The starting design was a nanobody set against the bacterial transcription elongation factor GreAB.

Target sequence: MSTMTSNRTIYITKADMTRLRSLIESMKSSREDLKTLRAELDQAQVVTAEELPEDVISMNSKASLRDLETDELMVYTLVFPAKANIDEGMISVLAPIGTAMLGRKVGDEFAWQIPAGTVRLKVENVLYQPEAAGHFNL

Starting nanobody: QVKLEESGGGLVQAGGSLRLSCAASGRTSNIKESGWFRQTPGKERELVAAITKYGDKTHYADSVKGRFTISRDNAKSTVYLQMNSLKPEDTAVYYCAALDLVLLSYYWGPGTQVTVSS

Residues are numbered sequentially along each chain, not by an antibody scheme. All structures and binding outcomes here were predicted by computer, and none was measured.

The binder's CDR3 laid Leu101, Val102, Leu103 and Leu104 across a largely hydrophobic target surface formed by Met74, Tyr76, Ile86, Ile91, Pro96, Ile97, Trp112 and Val119. In CDR1 and CDR2, Arg27, Lys32, Lys53 and Lys57 made salt bridges with the target's Asp87, Asp67, Glu72 and Glu69, respectively. The binder's Glu33, Leu47, Thr52, His59 and Leu99 surrounded the target loop from Ile114 to Ala116. Each candidate was made from, and compared with, the best design so far, called the parent.

The first candidate changed Ala50 to Ile in CDR2 and Val102 to Trp in CDR3, and predicted binding was greatly impaired. Ile50 pressed against the target's Ala116, which alanine had only grazed. Trp102 kept valine's contacts with Ile86 and Ile91 and reached Gly89 and Met90, but left Tyr76. The whole binder shifted, and its Arg27 and Asn30 lost hydrogen bonds. The added bulk may have been too much for the original fit, though either mutation could have been responsible.

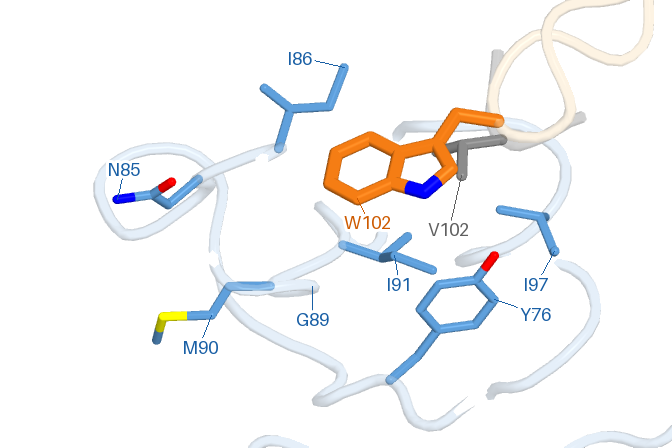
Val102 to Trp near the target's Tyr76, Ile86 and Ile91, with the old side chain gray, the new one orange and target residues blue. These views use one predicted model apiece and draw its polar contacts as dashes; some don't hold up in repeat predictions, and the text doesn't count them.

Combining Glu33 to Gln, Lys53 to Arg and Leu103 to Phe was predicted to harm binding. Arg53 preserved the salt bridge with the target's Glu72, and Phe103 added Ala95 to its contact with Ile86. Gln33, however, held only Ala116, whereas glutamate had also met Ile114 and Pro115 and hydrogen-bonded to the Ala116 backbone. The binder's Thr52 left Ala116 as well, so a weaker hold on this loop was one possible cause.

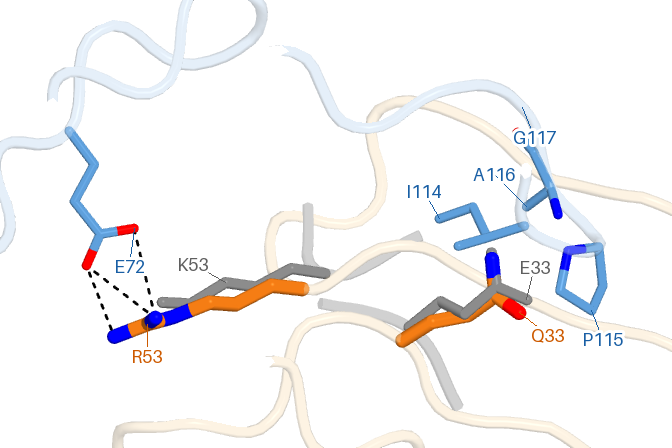
Glu33 to Gln and Lys53 to Arg, with the target's Glu72 and Ile114 to Gly117.

Lys57 to Ile, in CDR2, tied with the parent in predicted binding. Isoleucine gave up the salt bridge with the target's Glu69 and rested against Glu69 and Thr70 instead. The binder's Lys32 took over the pairing with Glu69, which may explain why the charge at position 57 was dispensable. The starting design remained the parent.

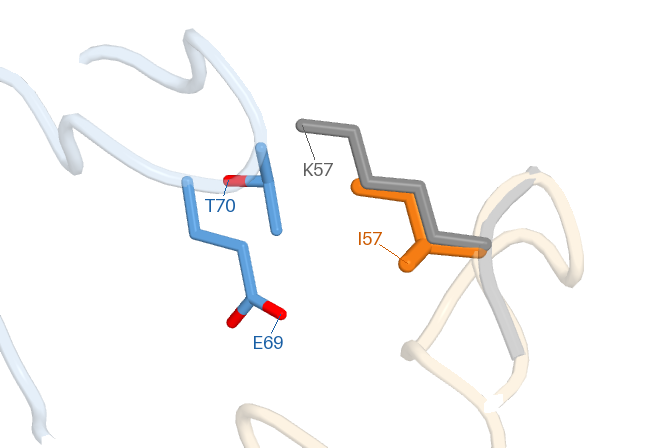
Lys57 to Ile beside the target's Glu69 and Thr70, with the old binder laid onto the new pose.

With Glu33 to Gln, Thr52 to Ile and Tyr106 to Trp, the binder was predicted to be looser than the parent. This time Gln33 retained glutamate's contacts, and Trp106 in CDR3 lay more fully against the target's Pro115. Ile52 only brushed Ala116, where threonine had sat firmly, and the binder's Tyr54 lost its hydrogen bond to Glu72. These small changes did not single out a cause.

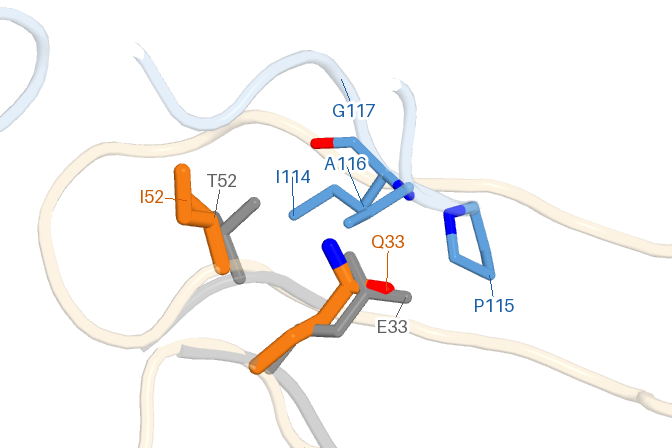
Glu33 to Gln and Thr52 to Ile beside the target's Ile114, Pro115 and Ala116.

The next candidate changed Glu33 to Leu, Thr52 to Pro and Tyr106 to Phe, and a large impairment was predicted. Leucine's side chain cannot hydrogen-bond to the target's Ala116 backbone, and it made only glancing contact with the loop. Pro52 had no consistent partner, and the salt bridge from the binder's Lys53 to Glu72 disappeared, perhaps because proline constrained CDR2. Phe106 settled on Pro115, but the combination was dropped.

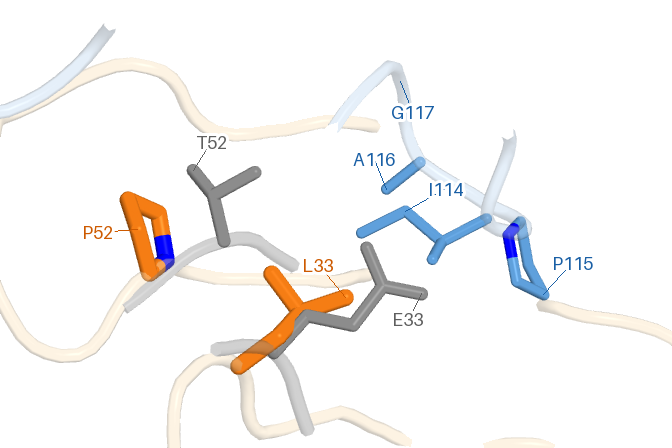
Glu33 to Leu and Thr52 to Pro beside the target's Ile114, Pro115 and Ala116.

For predicted binding, Lys32 to Arg in CDR1 was beneficial. Arginine kept the salt bridge with the target's Asp67 and the contact with Val119, and added a hydrogen bond to the Thr118 backbone. Its guanidinium group can donate hydrogen bonds in several directions, which probably suited a site offering both a carboxylate and a backbone carbonyl. Although the binder's Asn30 lost its hydrogen bond to Tyr76, this candidate became the parent.

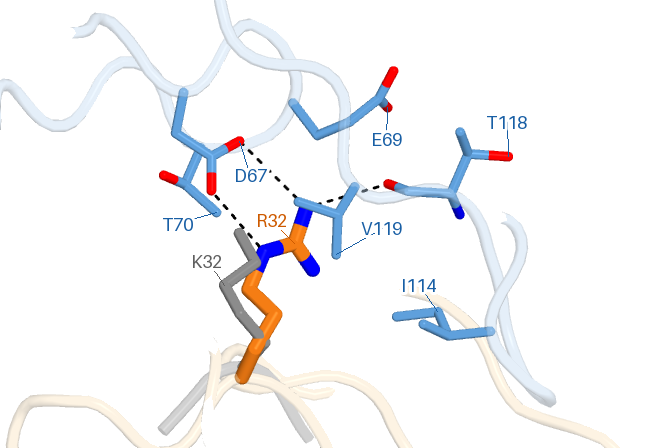
Lys32 to Arg among the target's Asp67, Thr118 and Val119.

Val102 to Ile against this parent was a predicted tie. The slightly larger side chain stayed on the target's Tyr76 and Ile91 and reached Ile97, with which it also formed a hydrogen bond between backbones. The site seemed to have room for another carbon without rewarding it, and valine was kept.

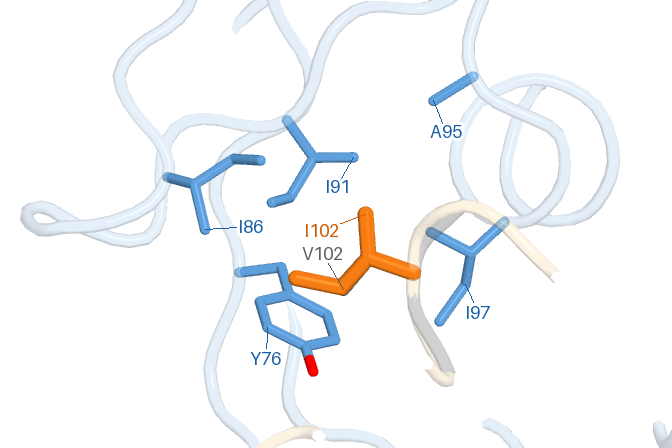
Val102 to Ile among the target's Tyr76, Ile91 and Ile97.

A candidate carrying Leu104 to Ile and Ser105 to Val was expected to bind far more loosely than the parent. Ile104 still met the target's Pro96 and picked up Met1, but lost Trp112. Position 105 stayed clear of the target with either residue. Branching close to the backbone may have cost position 104 its reach, or the two adjacent β-branched residues may have altered CDR3's shape.

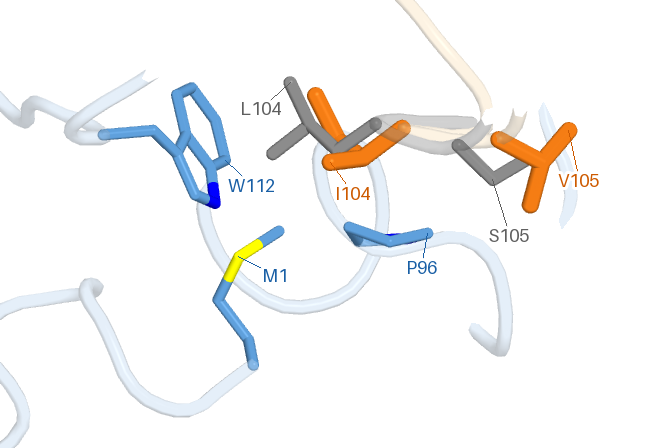
Leu104 to Ile and Ser105 to Val, with the target's Met1, Pro96 and Trp112.

Changing Arg32 to Asn, Tyr54 to Asn and Leu104 to Tyr severely impaired predicted binding. The candidate could not be placed reliably on the target, so its contacts were unknown. It had lost the charge that paired with the target's Asp67, the ring that lay over Thr70 and Glu72, and the leucine that met Pro96 and Trp112. With all of these altered together, the blame could not be divided.

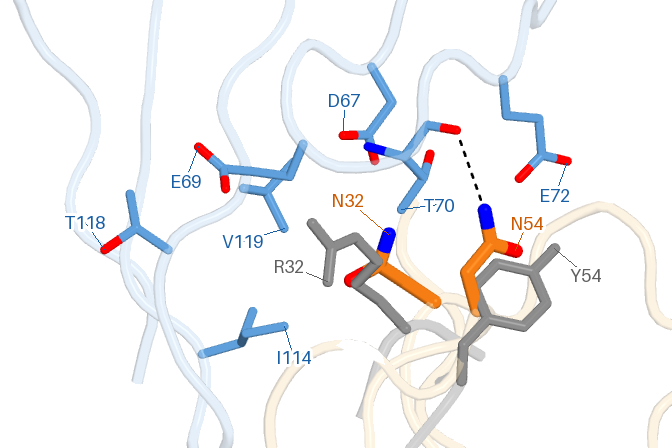
Arg32 to Asn and Tyr54 to Asn, with the target's Asp67, Thr70, Glu72 and Val119.

Thr58 to Ile with His59 to Arg, both in CDR2, was harmful in the prediction. Ile58 lost threonine's faint contact with the target's Ala116. Arg59 hydrogen-bonded to the Ala116 backbone but gave up histidine's contact with Pro115. Meanwhile the binder's Glu33 lost its own bond to that backbone and its contacts with Ile114 and Pro115, so the new hydrogen bond looked like an exchange more than an addition.

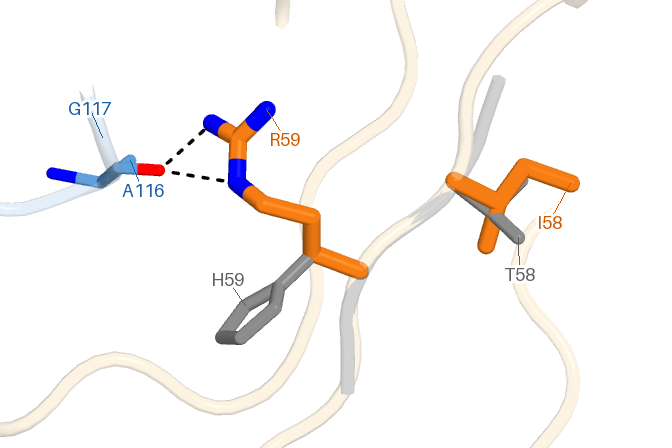
His59 to Arg and Thr58 to Ile near the target's Ala116 and Gly117, with the old binder laid onto the new pose.

When Asn30 to Ser, Lys57 to Ile and Leu104 to Met were compared together with the parent, the predicted advantage went to the candidate. Ser30 was marginal to the interface, much as asparagine had been, and Ile57 traded the salt bridge with the target's Glu69 for contact with Thr70. Met104 retained Pro96 and Trp112 and extended to Met1 and Val119, as a long, flexible hydrophobic side chain can.

The binder's framework residues Phe37 and Leu47 gained contacts with Pro115 and Ala116, and Val102 hydrogen-bonded to the Ile97 backbone. In exchange, Arg32 lost its bond to Thr118 and Glu33 drew back from the loop. Methionine was a plausible contributor, since Ile57 alone had been neutral earlier, but it was not isolated. All three mutations passed into the new parent.

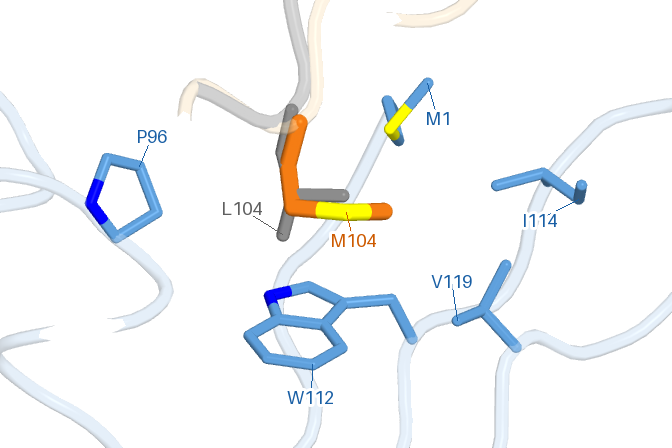
Leu104 to Met among the target's Met1, Pro96, Trp112 and Val119.

With Tyr54 to Phe, the binder was predicted to be on par with the parent. Tyrosine had been leaning on the target's Glu72, by now without a hydrogen bond, and phenylalanine touched it more lightly. The hydroxyl appeared to matter little in this pose, and the parent was unchanged.

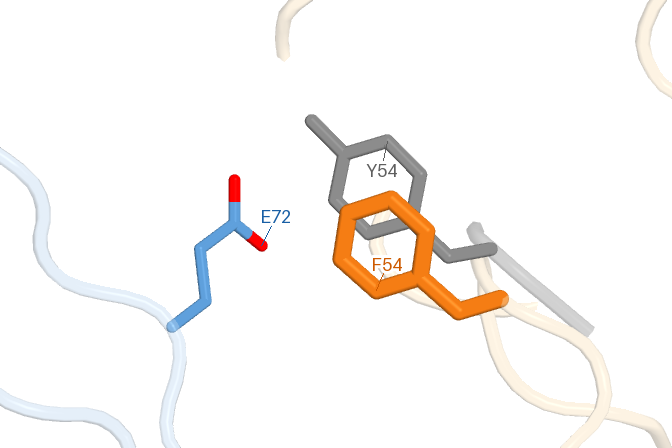
Tyr54 to Phe beside the target's Glu72.

The binder was then changed by Glu33 to Leu and Val102 to Ile, and predicted binding declined. Leu33 skimmed the target's Ile114 and Ala116 just as glutamate did in this parent. Ile102 reproduced valine's contacts with Ile86, Ile91 and Ile97, including the backbone hydrogen bond. The contacts did not explain the decline.

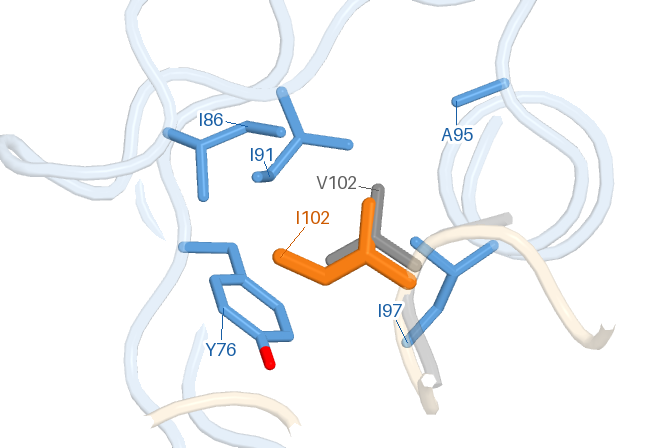
Val102 to Ile with the target's Ile86, Ile91 and Ile97.

On its own, Val102 to Ile was inconsequential for predicted binding. It kept the same contacts and added the target's Tyr76, and again it was not adopted. This pointed to Leu33 as the liability in the preceding candidate, even though position 33 hardly touched the target.

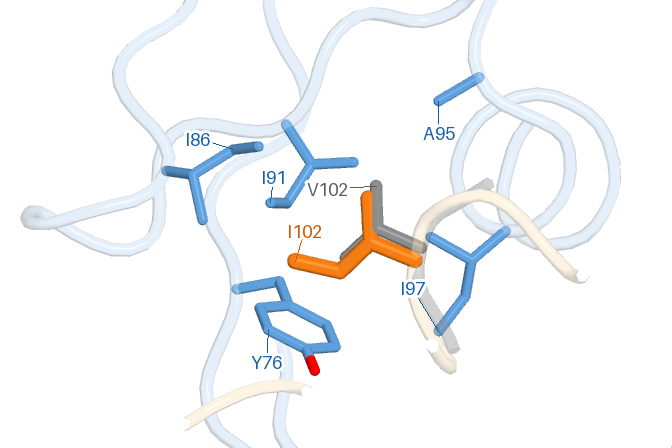
Val102 to Ile with the target's Tyr76, Ile86, Ile91 and Ile97.

Between the parent and a candidate with Gly55 to Lys and Leu103 to Glu, the prediction favored the candidate. Lys55 gave CDR2 a contact with the target's Thr70, where glycine had offered none, and brought positive charge toward an acidic stretch, though without a salt bridge. Glu103 only grazed Ala95 and Pro96, much as leucine had grazed Pro96, so a polar residue may have suited this peripheral position. The effects were not separated, and both mutations were carried forward.

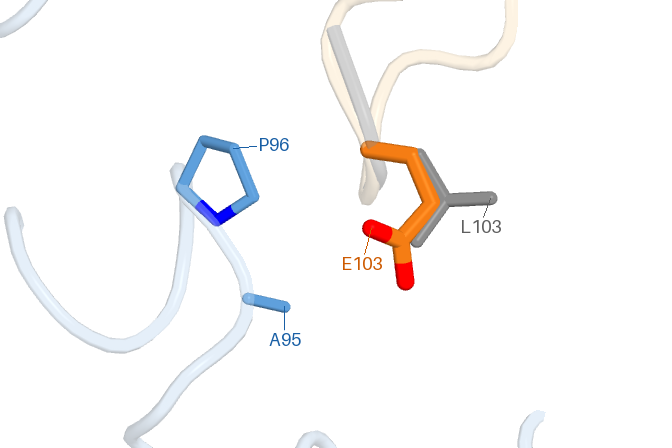
Leu103 to Glu near the target's Ala95 and Pro96.

With Glu33 to Ile and Tyr54 to Asp, predicted binding was far looser than the parent's. Ile33 made only light contact with the target's Ile114 and Val119. Asp54 replaced the ring against Glu72 with a negative charge close to it, and the binder's Arg32 lost a salt bridge it had by then formed with Glu69. Repulsion was a reasonable suspect, but so was another hydrophobic residue at position 33.

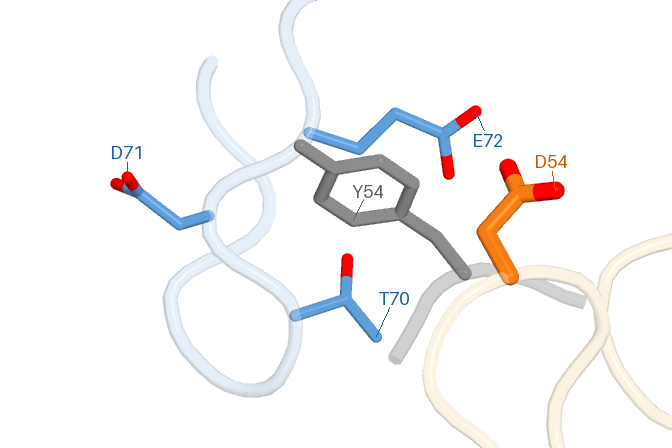
Tyr54 to Asp near the target's Thr70, Asp71 and Glu72.

The best design overall therefore carried Asn30 to Ser, Lys32 to Arg, Gly55 to Lys, Lys57 to Ile, Leu103 to Glu and Leu104 to Met. It was predicted to bind far better than the starting design, with a confidently modelled interface.

Final nanobody: QVKLEESGGGLVQAGGSLRLSCAASGRTSSIRESGWFRQTPGKERELVAAITKYKDITHYADSVKGRFTISRDNAKSTVYLQMNSLKPEDTAVYYCAALDLVEMSYYWGPGTQVTVSS

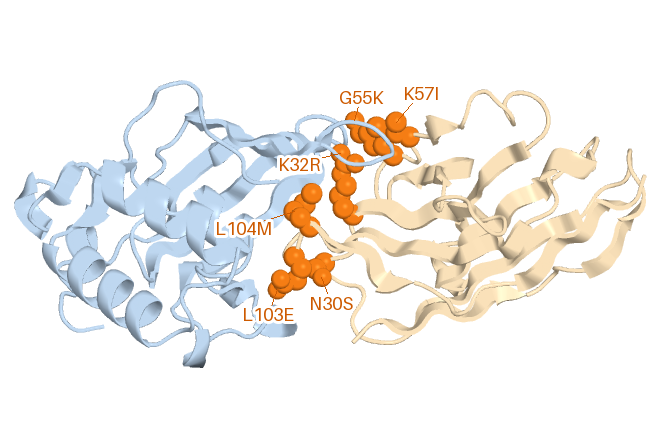
The final complex, with the target pale blue, the binder pale orange and side chains that differ from the start shown as orange spheres.

Against this target, the predictions favored moderately sized hydrophobic side chains in CDR3: Leu101 on the target's Met74 and Ile97, valine or isoleucine at 102 on Ile91 and Ile97, and methionine or leucine at 104 on Pro96 and Trp112. Position 103 could be polar. The binder's Phe37, Leu47, His59, Leu99 and Tyr106 enclosed the target loop from Ile114 to Ala116.

Along the target's acidic stretch, the clearest preference was for arginine at binder position 32, finally paired with Asp67 and Glu69, while Arg27 held Asp87 elsewhere. An aromatic ring at 54 suited Glu72, and Lys55 and Ile57 fitted against Thr70. The predictions argued against replacing Glu33, particularly with a hydrophobic residue. On the weaker evidence of combined mutations, they also disfavored a negative charge at 54, tryptophan at 102, isoleucine or tyrosine at 104, and replacing Thr52 or His59.